# Refining a nanobody against the GIY-YIG domain of UvrC

The binder in this study covered a surface where helices and their adjoining loops meet the edge of a β-sheet. That surface belongs to the GIY-YIG domain of UvrABC system protein C, a DNA repair protein from Kocuria rhizophila.

Target sequence: TNPGVYRFRDEHGRVIYVGKAKNLRNRVSSYFAPLHQLAPKTRAMVTTAAAVQWTVVGSEFESLQLEYTWIKEFAPRFNI

Starting nanobody sequence: QVQLQESGGGLVQAGGSLRLSCAASGSLSSFDNTGWYRQAPGKEREFVAGISKSGSENYADSVKGRFTISRDNDTVYLQMNSLKPEDTAVYYCAALTYMDRGGTEATIYWGQGTQVTVSS

The two are predicted to dock like this:
């Protein structure tokens, strides 16, 4: 119920993936207890990650805008 | 700081069983999710099983019905039954913890890994 945008960082602090979700905690937790097998690129992202940060926004439209902004800013290698 | 250490790996014949343990320096009951991943030679690390703070369990399709995750205070367990050569991998314990109540950041902890080898 808290829409927002999250970013995964590796052990060196680089942003390696950006995503958005309607429920941030559920989405972040699902990467570590998925209902089905993750795609190979997603598995590589999750096992490279050392931290995840997120920002709550006021609407799903705002989350799309922020997601786009962070992808452009950080060029995360797992969003390609 | 949380440190995770796996144990219980080894060599086992196909059809056999092993029980892995993951010990933490802090209490694992304070984490949002804990679980197991594995990495076979030449492959990416993949999810095996997880258990949430509330006790909800999730399993990869390849291990459903054969593996059981459980947890007590400081230890997460993976009971592996009906083992197959395809289960051969290094098994890693993982934990996700939220930094503050109501915080916007979580840390991901990984263990050192324990080797499981299933011979045919």

Residues are numbered sequentially along each chain, not by an antibody scheme. However plausible they look, all structures and binding effects here were computed, not measured.

At the start, the binder's CDR3 loop ran along the target's Ala50 to Trp54 and reached Arg25, Val28 and Phe32, while framework residues lay against the target's Pro34, Val46 and Thr47. Each trial altered the best design so far, called the parent, and was compared with it.

## Trial 1: Gly50Ser and Glu105Met

With Gly50Ser and Glu105Met, the binder's predicted hold on the target loosened. Gly50 in CDR2 had made no lasting contact, while Glu105 in CDR3 had rested against the target's Gln53. The variant could not be placed reliably on the target, so neither replacement could be singled out, and both were dropped.

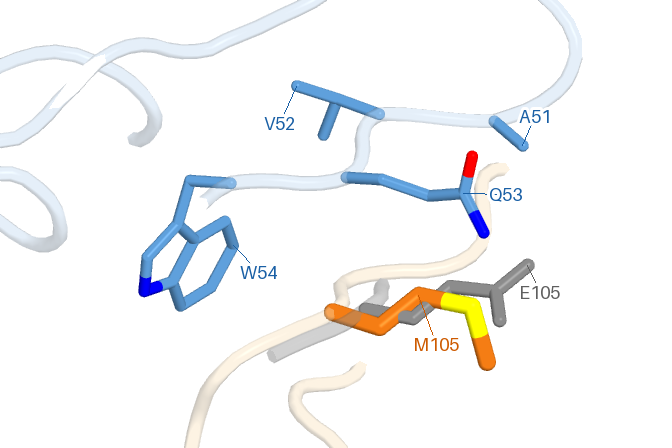
Glu105Met near the target's Gln53 and Trp54, with the old side chain gray, the new one orange and target residues blue. Each close-up shows one of several predicted models, with close polar atoms joined by dashes; only those that persist from model to model count as bonds in the text.

## Trial 2: Leu96Arg and Ala106Ser

Leu96Arg and Ala106Ser yielded a looser predicted binder, with no dependable placement. In the parent's CDR3, Leu96 had nestled against the target's Val28 and Phe32, and Ala106 had paired its backbone with Val52 while touching Trp54. Putting a charge and a hydroxyl against these nonpolar side chains may have been costly. The parent stayed.

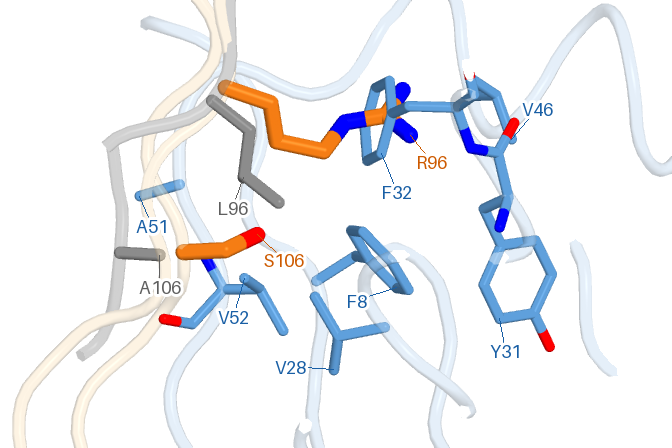
Leu96Arg and Ala106Ser, overlaid on the parent's pose, near the target's Val28, Phe32 and Val52.

## Trial 3: Gly103Trp and Thr104Tyr

The model suggested that Gly103Trp and Thr104Tyr hindered recognition of the target. In CDR3, Gly103 had grazed the target's Arg25 and Trp54, and Thr104 had lain against Trp54, hydrogen-bonded backbone to backbone. The bulky rings may have crowded this stretch, but the variant's position was too uncertain to tell. Neither was kept.

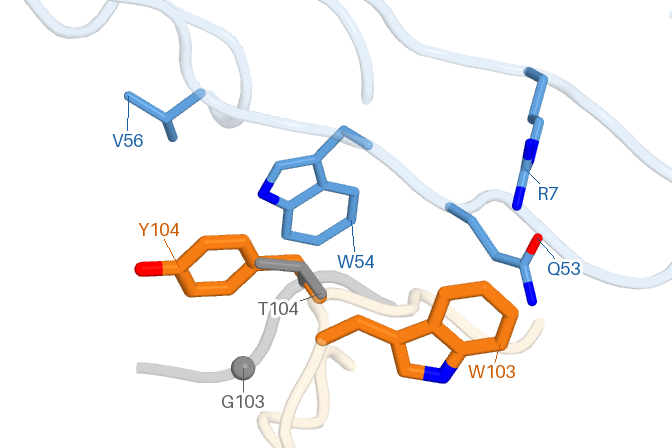
Gly103Trp and Thr104Tyr, overlaid on the parent's pose, near the target's Gln53, Trp54 and Val56.

## Trial 4: Glu105Pro

With Glu105Pro, the modelled grip weakened, and no trustworthy complex emerged. Glu105, beside the target's Gln53, sat between binder residues that paired with the target's strand. Proline restricts the backbone and lacks an amide hydrogen, so it may have distorted that pairing. Glutamate stayed.

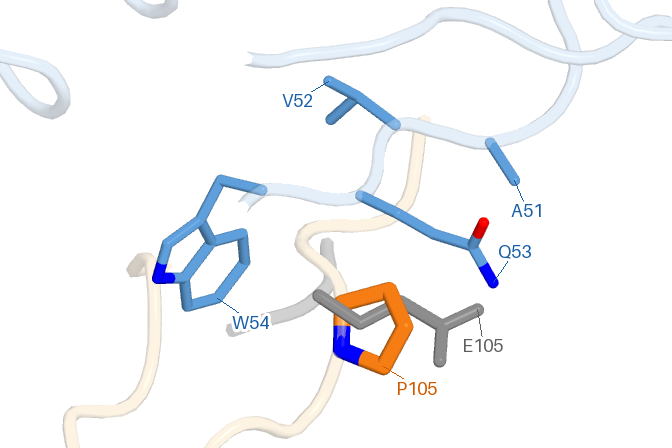
Glu105Pro beside the target's strand from Ala51 to Trp54.

## Trial 5: Gly102Pro and Ile108Leu

Gly102Pro and Ile108Leu produced a binder predicted to be weaker, with no reliable pose. Gly102 had no regular target partner. Ile108, further along CDR3, had fitted among the target's Phe8, Phe32 and Ala49 to Ala51, with a backbone hydrogen bond to Ala50. Either a stiffer loop or a differently branched side chain could have been responsible, and both replacements were discarded.

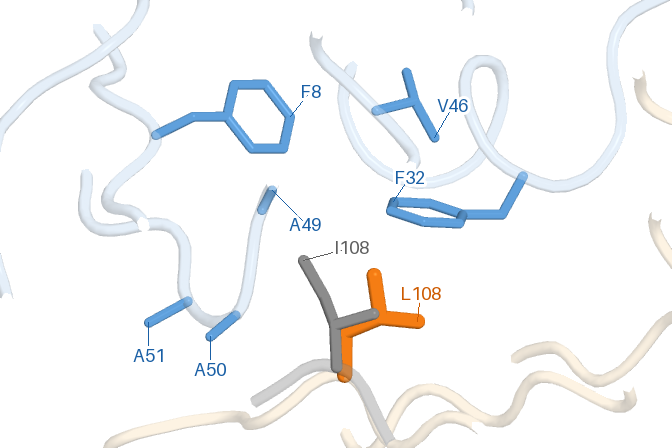
Ile108Leu, overlaid on the parent's pose, among the target's Phe8, Phe32, Val46 and Ala50.

## Trial 6: Tyr98Phe and Thr107Leu

The model indicated that Tyr98Phe and Thr107Leu, both in CDR3, enhanced recognition. Tyr98 had lain against the target's Arg25 and Trp54, hydrogen-bonding to Ser29 and the Arg25 backbone. Phe98 gave up those bonds, kept the ring contacts and also reached Val28. Leu107 skimmed the target's Ala50 and Ala51, where threonine had skimmed only Ala50. This trial could not divide the credit, and both replacements entered the new parent.

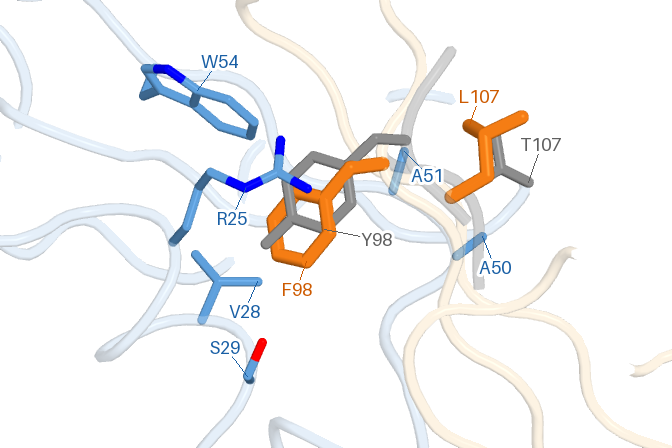
Tyr98Phe and Thr107Leu with the target's Arg25, Val28, Ala50, Ala51 and Trp54.

## Trial 7: Thr104Asn

With Thr104Asn, the predicted hold tightened. Asparagine preserved threonine's backbone pairing and close contact with the target's Trp54, and added hydrogen bonds to that residue, including to its backbone. An amide can both donate and accept such bonds, which probably suited this exposed strand edge. Asn104 was carried forward.

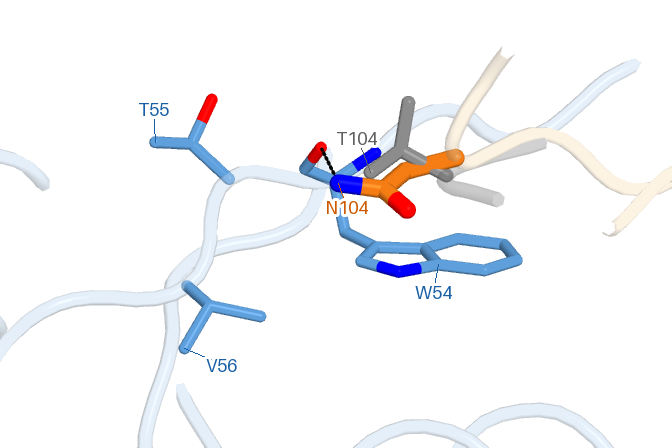
Thr104Asn beside the target's Trp54, Thr55 and Val56.

## Trial 8: Asp100Glu

Asp100Glu gave a binder predicted to be about equivalent to the parent. Neither side chain at this CDR3 position engaged the target consistently, so lengthening it while keeping its charge apparently mattered little. Asp100 remained.

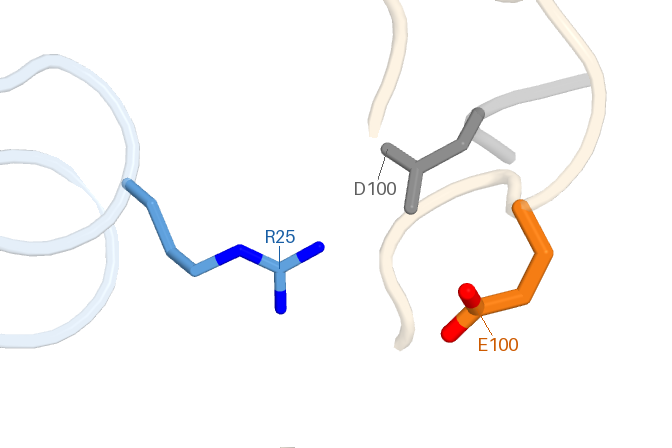
Asp100Glu with the target's Arg25.

## Trial 9: Phe98Tyr

In the model, Phe98Tyr hindered recognition. Restoring the hydroxyl restored the hydrogen bonds to the target's Ser29 and Arg25 backbone, but the contact with Val28 disappeared. A hydrogen bond must repay the cost of removing water from its partners, and here a nonpolar fit seemed more valuable. This reversal isolated a benefit of Phe98, which was retained.

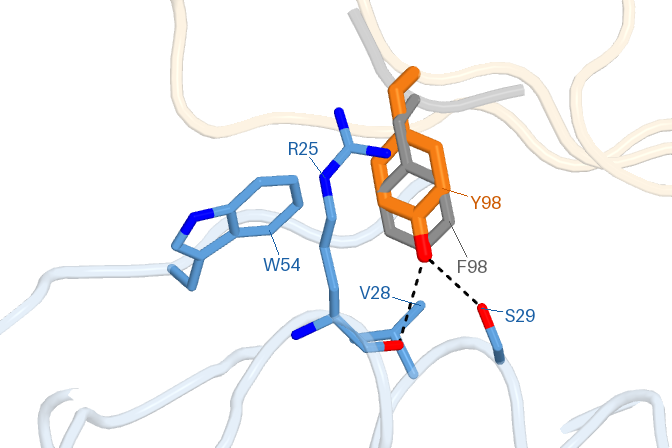
Phe98Tyr among the target's Arg25, Val28, Ser29 and Trp54.

## Trial 10: Phe98Met

With Phe98Met, the computed hold loosened sharply. Methionine kept the contact with the target's Trp54 but not those with Arg25 and Val28. The binder's Leu96 also lost Val28, and Asn104 lost one of its bonds to the Trp54 backbone. A flexible nonpolar chain seemed a poor substitute for a broad, flat ring, and it was rejected.

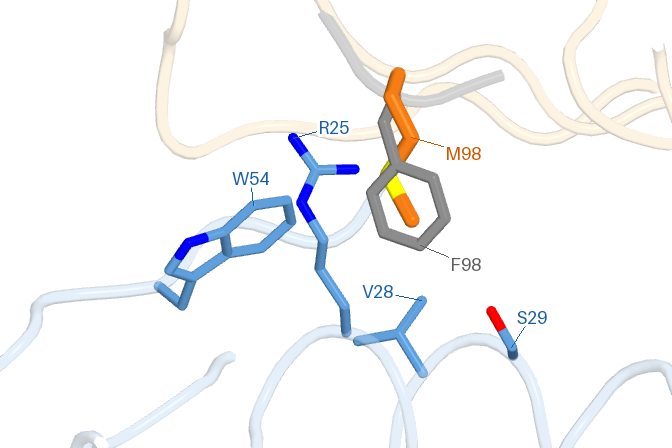
Phe98Met among the target's Arg25, Val28, Ser29 and Trp54.

## Trial 11: Glu105Gln

Glu105Gln yielded a binder with roughly the parent's predicted affinity. Glutamine still lay against the target's Gln53 and now hydrogen-bonded to it, but the binder's Asn104 gave up a bond to the Trp54 backbone. Gain and loss may have cancelled, and the negative charge appeared dispensable. The parent was unchanged.

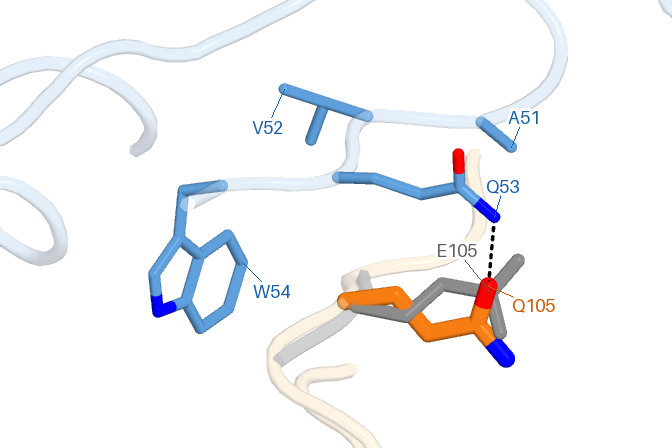
Glu105Gln beside the target's Val52, Gln53 and Trp54.

## Trial 12: Leu107Ile and Ile108Trp

The model suggested that Leu107Ile and Ile108Trp greatly hindered recognition. Position 107 still only brushed the target's Ala50 and Ala51. Trp108 reached the target's Val28 and Tyr31 but lost Ala49 and Ala51.

Elsewhere, the binder's Asn33 and Ala94 met the target's Phe32, and its Glu44 formed a salt bridge with Arg43. However, Asn104 lost hydrogen bonds to the target's Trp54, and Trp110 left Val46. The large ring may have shifted the whole interface, although it was not tested alone. Both replacements were dropped.

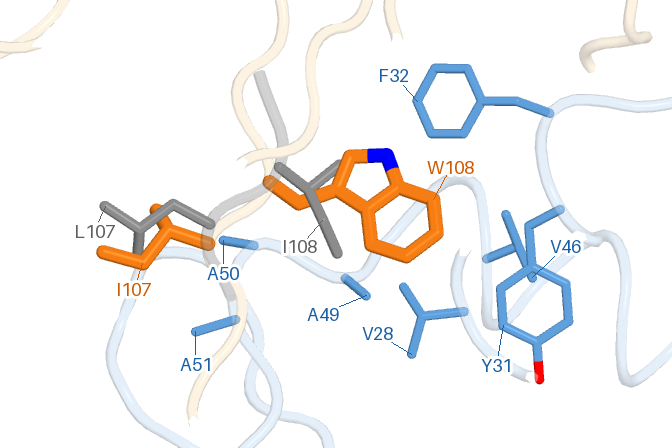
Ile108Trp and Leu107Ile near the target's Val28, Tyr31, Phe32 and Ala49 to Ala51.

## Trial 13: Asn33Val and Met99Leu

With Asn33Val and Met99Leu, the predicted grip strengthened. Asn33 in CDR1 had only grazed the target's Ser29, whereas valine settled against Phe32, a natural partner for a small nonpolar side chain. Position 99 in CDR3 had no lasting contact before or after. Valine offered the more visible explanation, though its effect was not isolated, and both were carried forward.

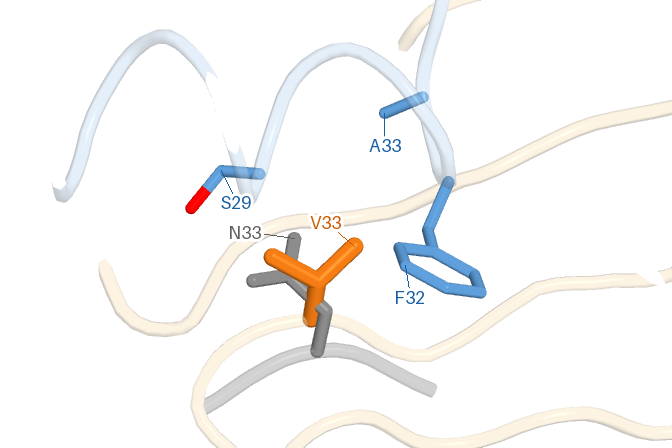
Asn33Val beside the target's Ser29, Phe32 and Ala33.

## Trial 14: Asp32Gln and Val33Ser

Asp32Gln and Val33Ser yielded a looser binder in the model. Asp32 in CDR1, initially salt-bridged to the target's Arg25, only brushed it in this parent, and glutamine brushed Ser29 instead. Ser33 kept just a faint contact with the target's Phe32. The binder's Tyr37 gained Thr47, while its Trp110 lost Val46. Uncovering Phe32 was a plausible cause, but the lost charge could also have mattered. The parent stood.

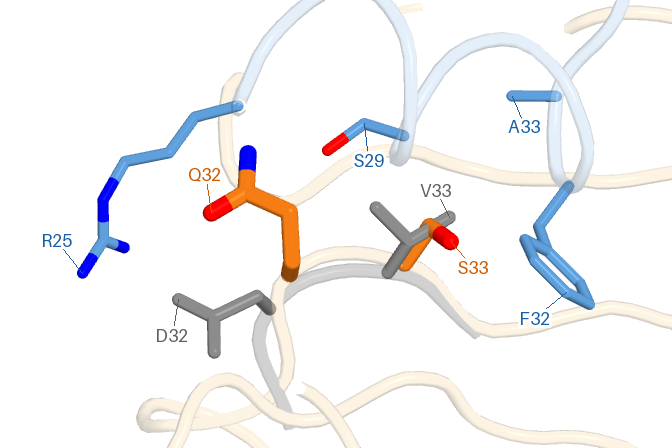
Val33Ser and Asp32Gln near the target's Arg25, Ser29 and Phe32.

## Trial 15: Phe98Ile

The model indicated that Phe98Ile severely impaired recognition, leaving no credible placement. Isoleucine, branched close to the backbone, presumably could not span the target's Arg25, Val28 and Trp54 as the ring had. As with methionine, being nonpolar was not enough, and Phe98 stayed.

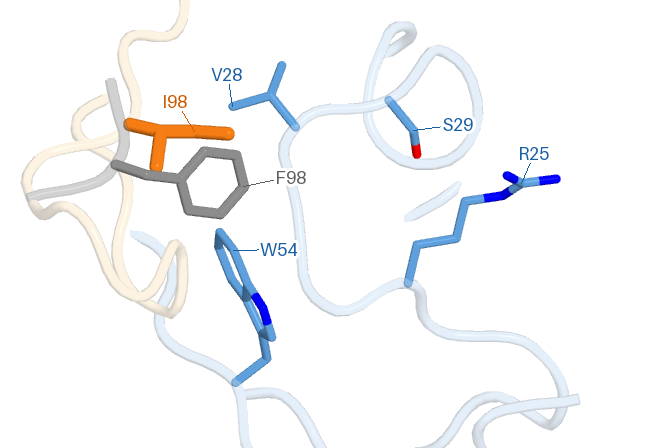
Phe98Ile among the target's Arg25, Val28, Ser29 and Trp54.

## Trial 16: Phe31Met

With Phe31Met, the computed hold tightened. Neither residue at this CDR1 position maintained contact with the target, so the contacts did not explain the gain. Met31 joined the parent.

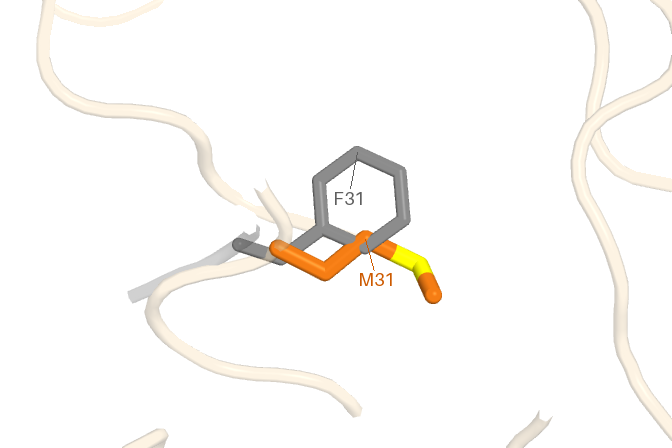
Phe31Met, with no target residue close enough to be drawn.

## Trial 17: Glu105Pro and Ile108Arg

Glu105Pro and Ile108Arg gave a much weaker predicted binder that could not be positioned reliably. Arginine brought a charge to where Ile108 had met the target's Phe8 and Phe32, probably a poor match. Yet proline opposite the target's Gln53 had been harmful by itself in trial 4, so arginine's share was unknown. Neither was kept.

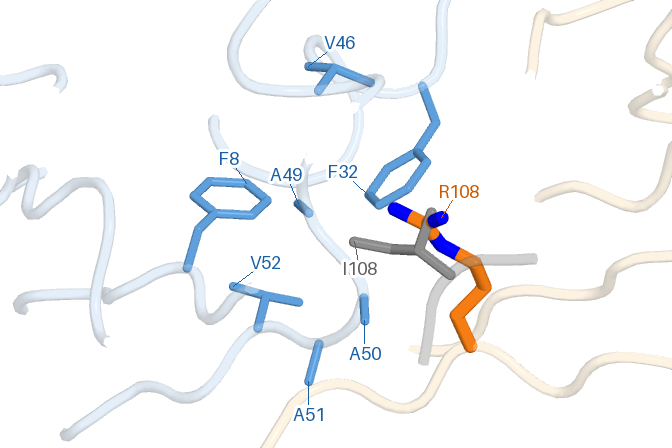
Ile108Arg among the target's Phe8, Phe32, Val46 and Ala49 to Val52.

## Trial 18: Leu96Val and Leu107Tyr

In the model, Leu96Val and Leu107Tyr strongly hindered recognition. The shorter Val96 kept the target's Phe32 but lost Val28, while Tyr107 pressed against Ala51.

The binder's Asp32 regained its salt bridge to Arg25, and its Tyr37 and Asn58 gained contact with Thr47 and Ala33, respectively. However, Tyr37 and Phe47 lost hydrogen bonds to the target's Phe32 and Gln37, and Ile108 lost Phe8. The new contacts apparently did not make up for a poorer central fit, and both replacements were discarded.

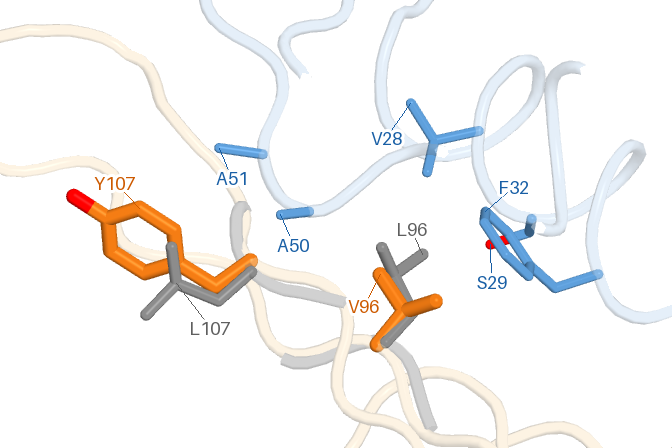
Leu96Val and Leu107Tyr near the target's Val28, Phe32, Ala50 and Ala51.

## Trial 19: Ser54Gly and Asp100Pro

With Ser54Gly and Asp100Pro, the predicted hold was essentially unchanged. Neither the CDR2 position nor the CDR3 position engaged the target before or after, which probably explained the tolerance. The parent was retained.

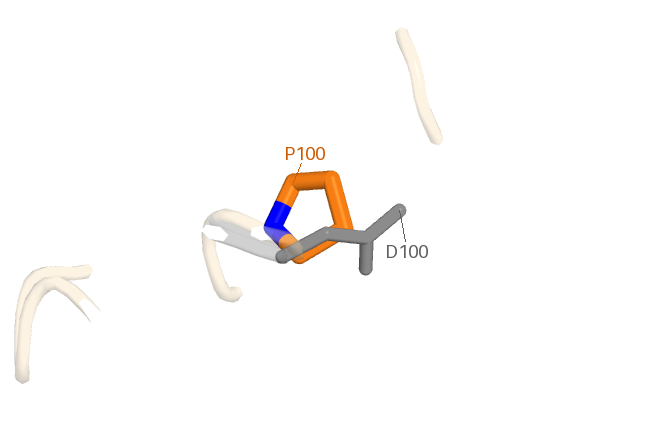
Asp100Pro, with no target residue close enough to be drawn.

## The final design

The best design came from trial 16 and carried Phe31Met, Asn33Val, Tyr98Phe, Met99Leu, Thr104Asn and Thr107Leu. It was predicted to bind far better than the starting nanobody, although its modelled interface was only moderately certain.

Final sequence: QVQLQESGGGLVQAGGSLRLSCAASGSLSSMDVTGWYRQAPGKEREFVAGISKSGSENYADSVKGRFTISRDNDTVYLQMNSLKPEDTAVYYCAALTFLDRGGNEALIYWGQGTQVTVSS

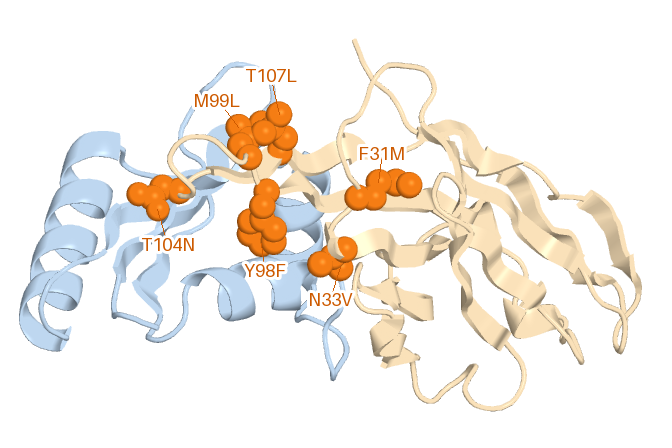
The final complex, with the target pale blue, the binder pale orange and side chains that differ from the start as orange spheres.

## What this target wants from a binder

The predictions favored nonpolar side chains of the right shape around the target's Phe8, Val28 and Phe32: leucine at binder position 96, isoleucine at 108 and valine at 33, though these were tested only in paired replacements. The clearest preference was for phenylalanine at 98, against the target's Arg25 and Trp54. Tyrosine was poorer there, and methionine and isoleucine much poorer.

Along the target's strand, the favored designs paired the backbones of binder residues 104, 106 and 108 with Trp54, Val52 and Ala50. Asparagine suited 104, and either glutamate or glutamine suited 105. The binder's Tyr37, Arg45, Phe47, Asn58 and Trp110 completed the interface but were never varied.

The predictions argued against proline at 105 and, less directly, against charge or altered size at 96 and 108 and large rings at 103 and 104. They also discouraged judging a replacement by its new hydrogen bonds or salt bridges alone, since these repeatedly appeared in designs with weaker predicted binding.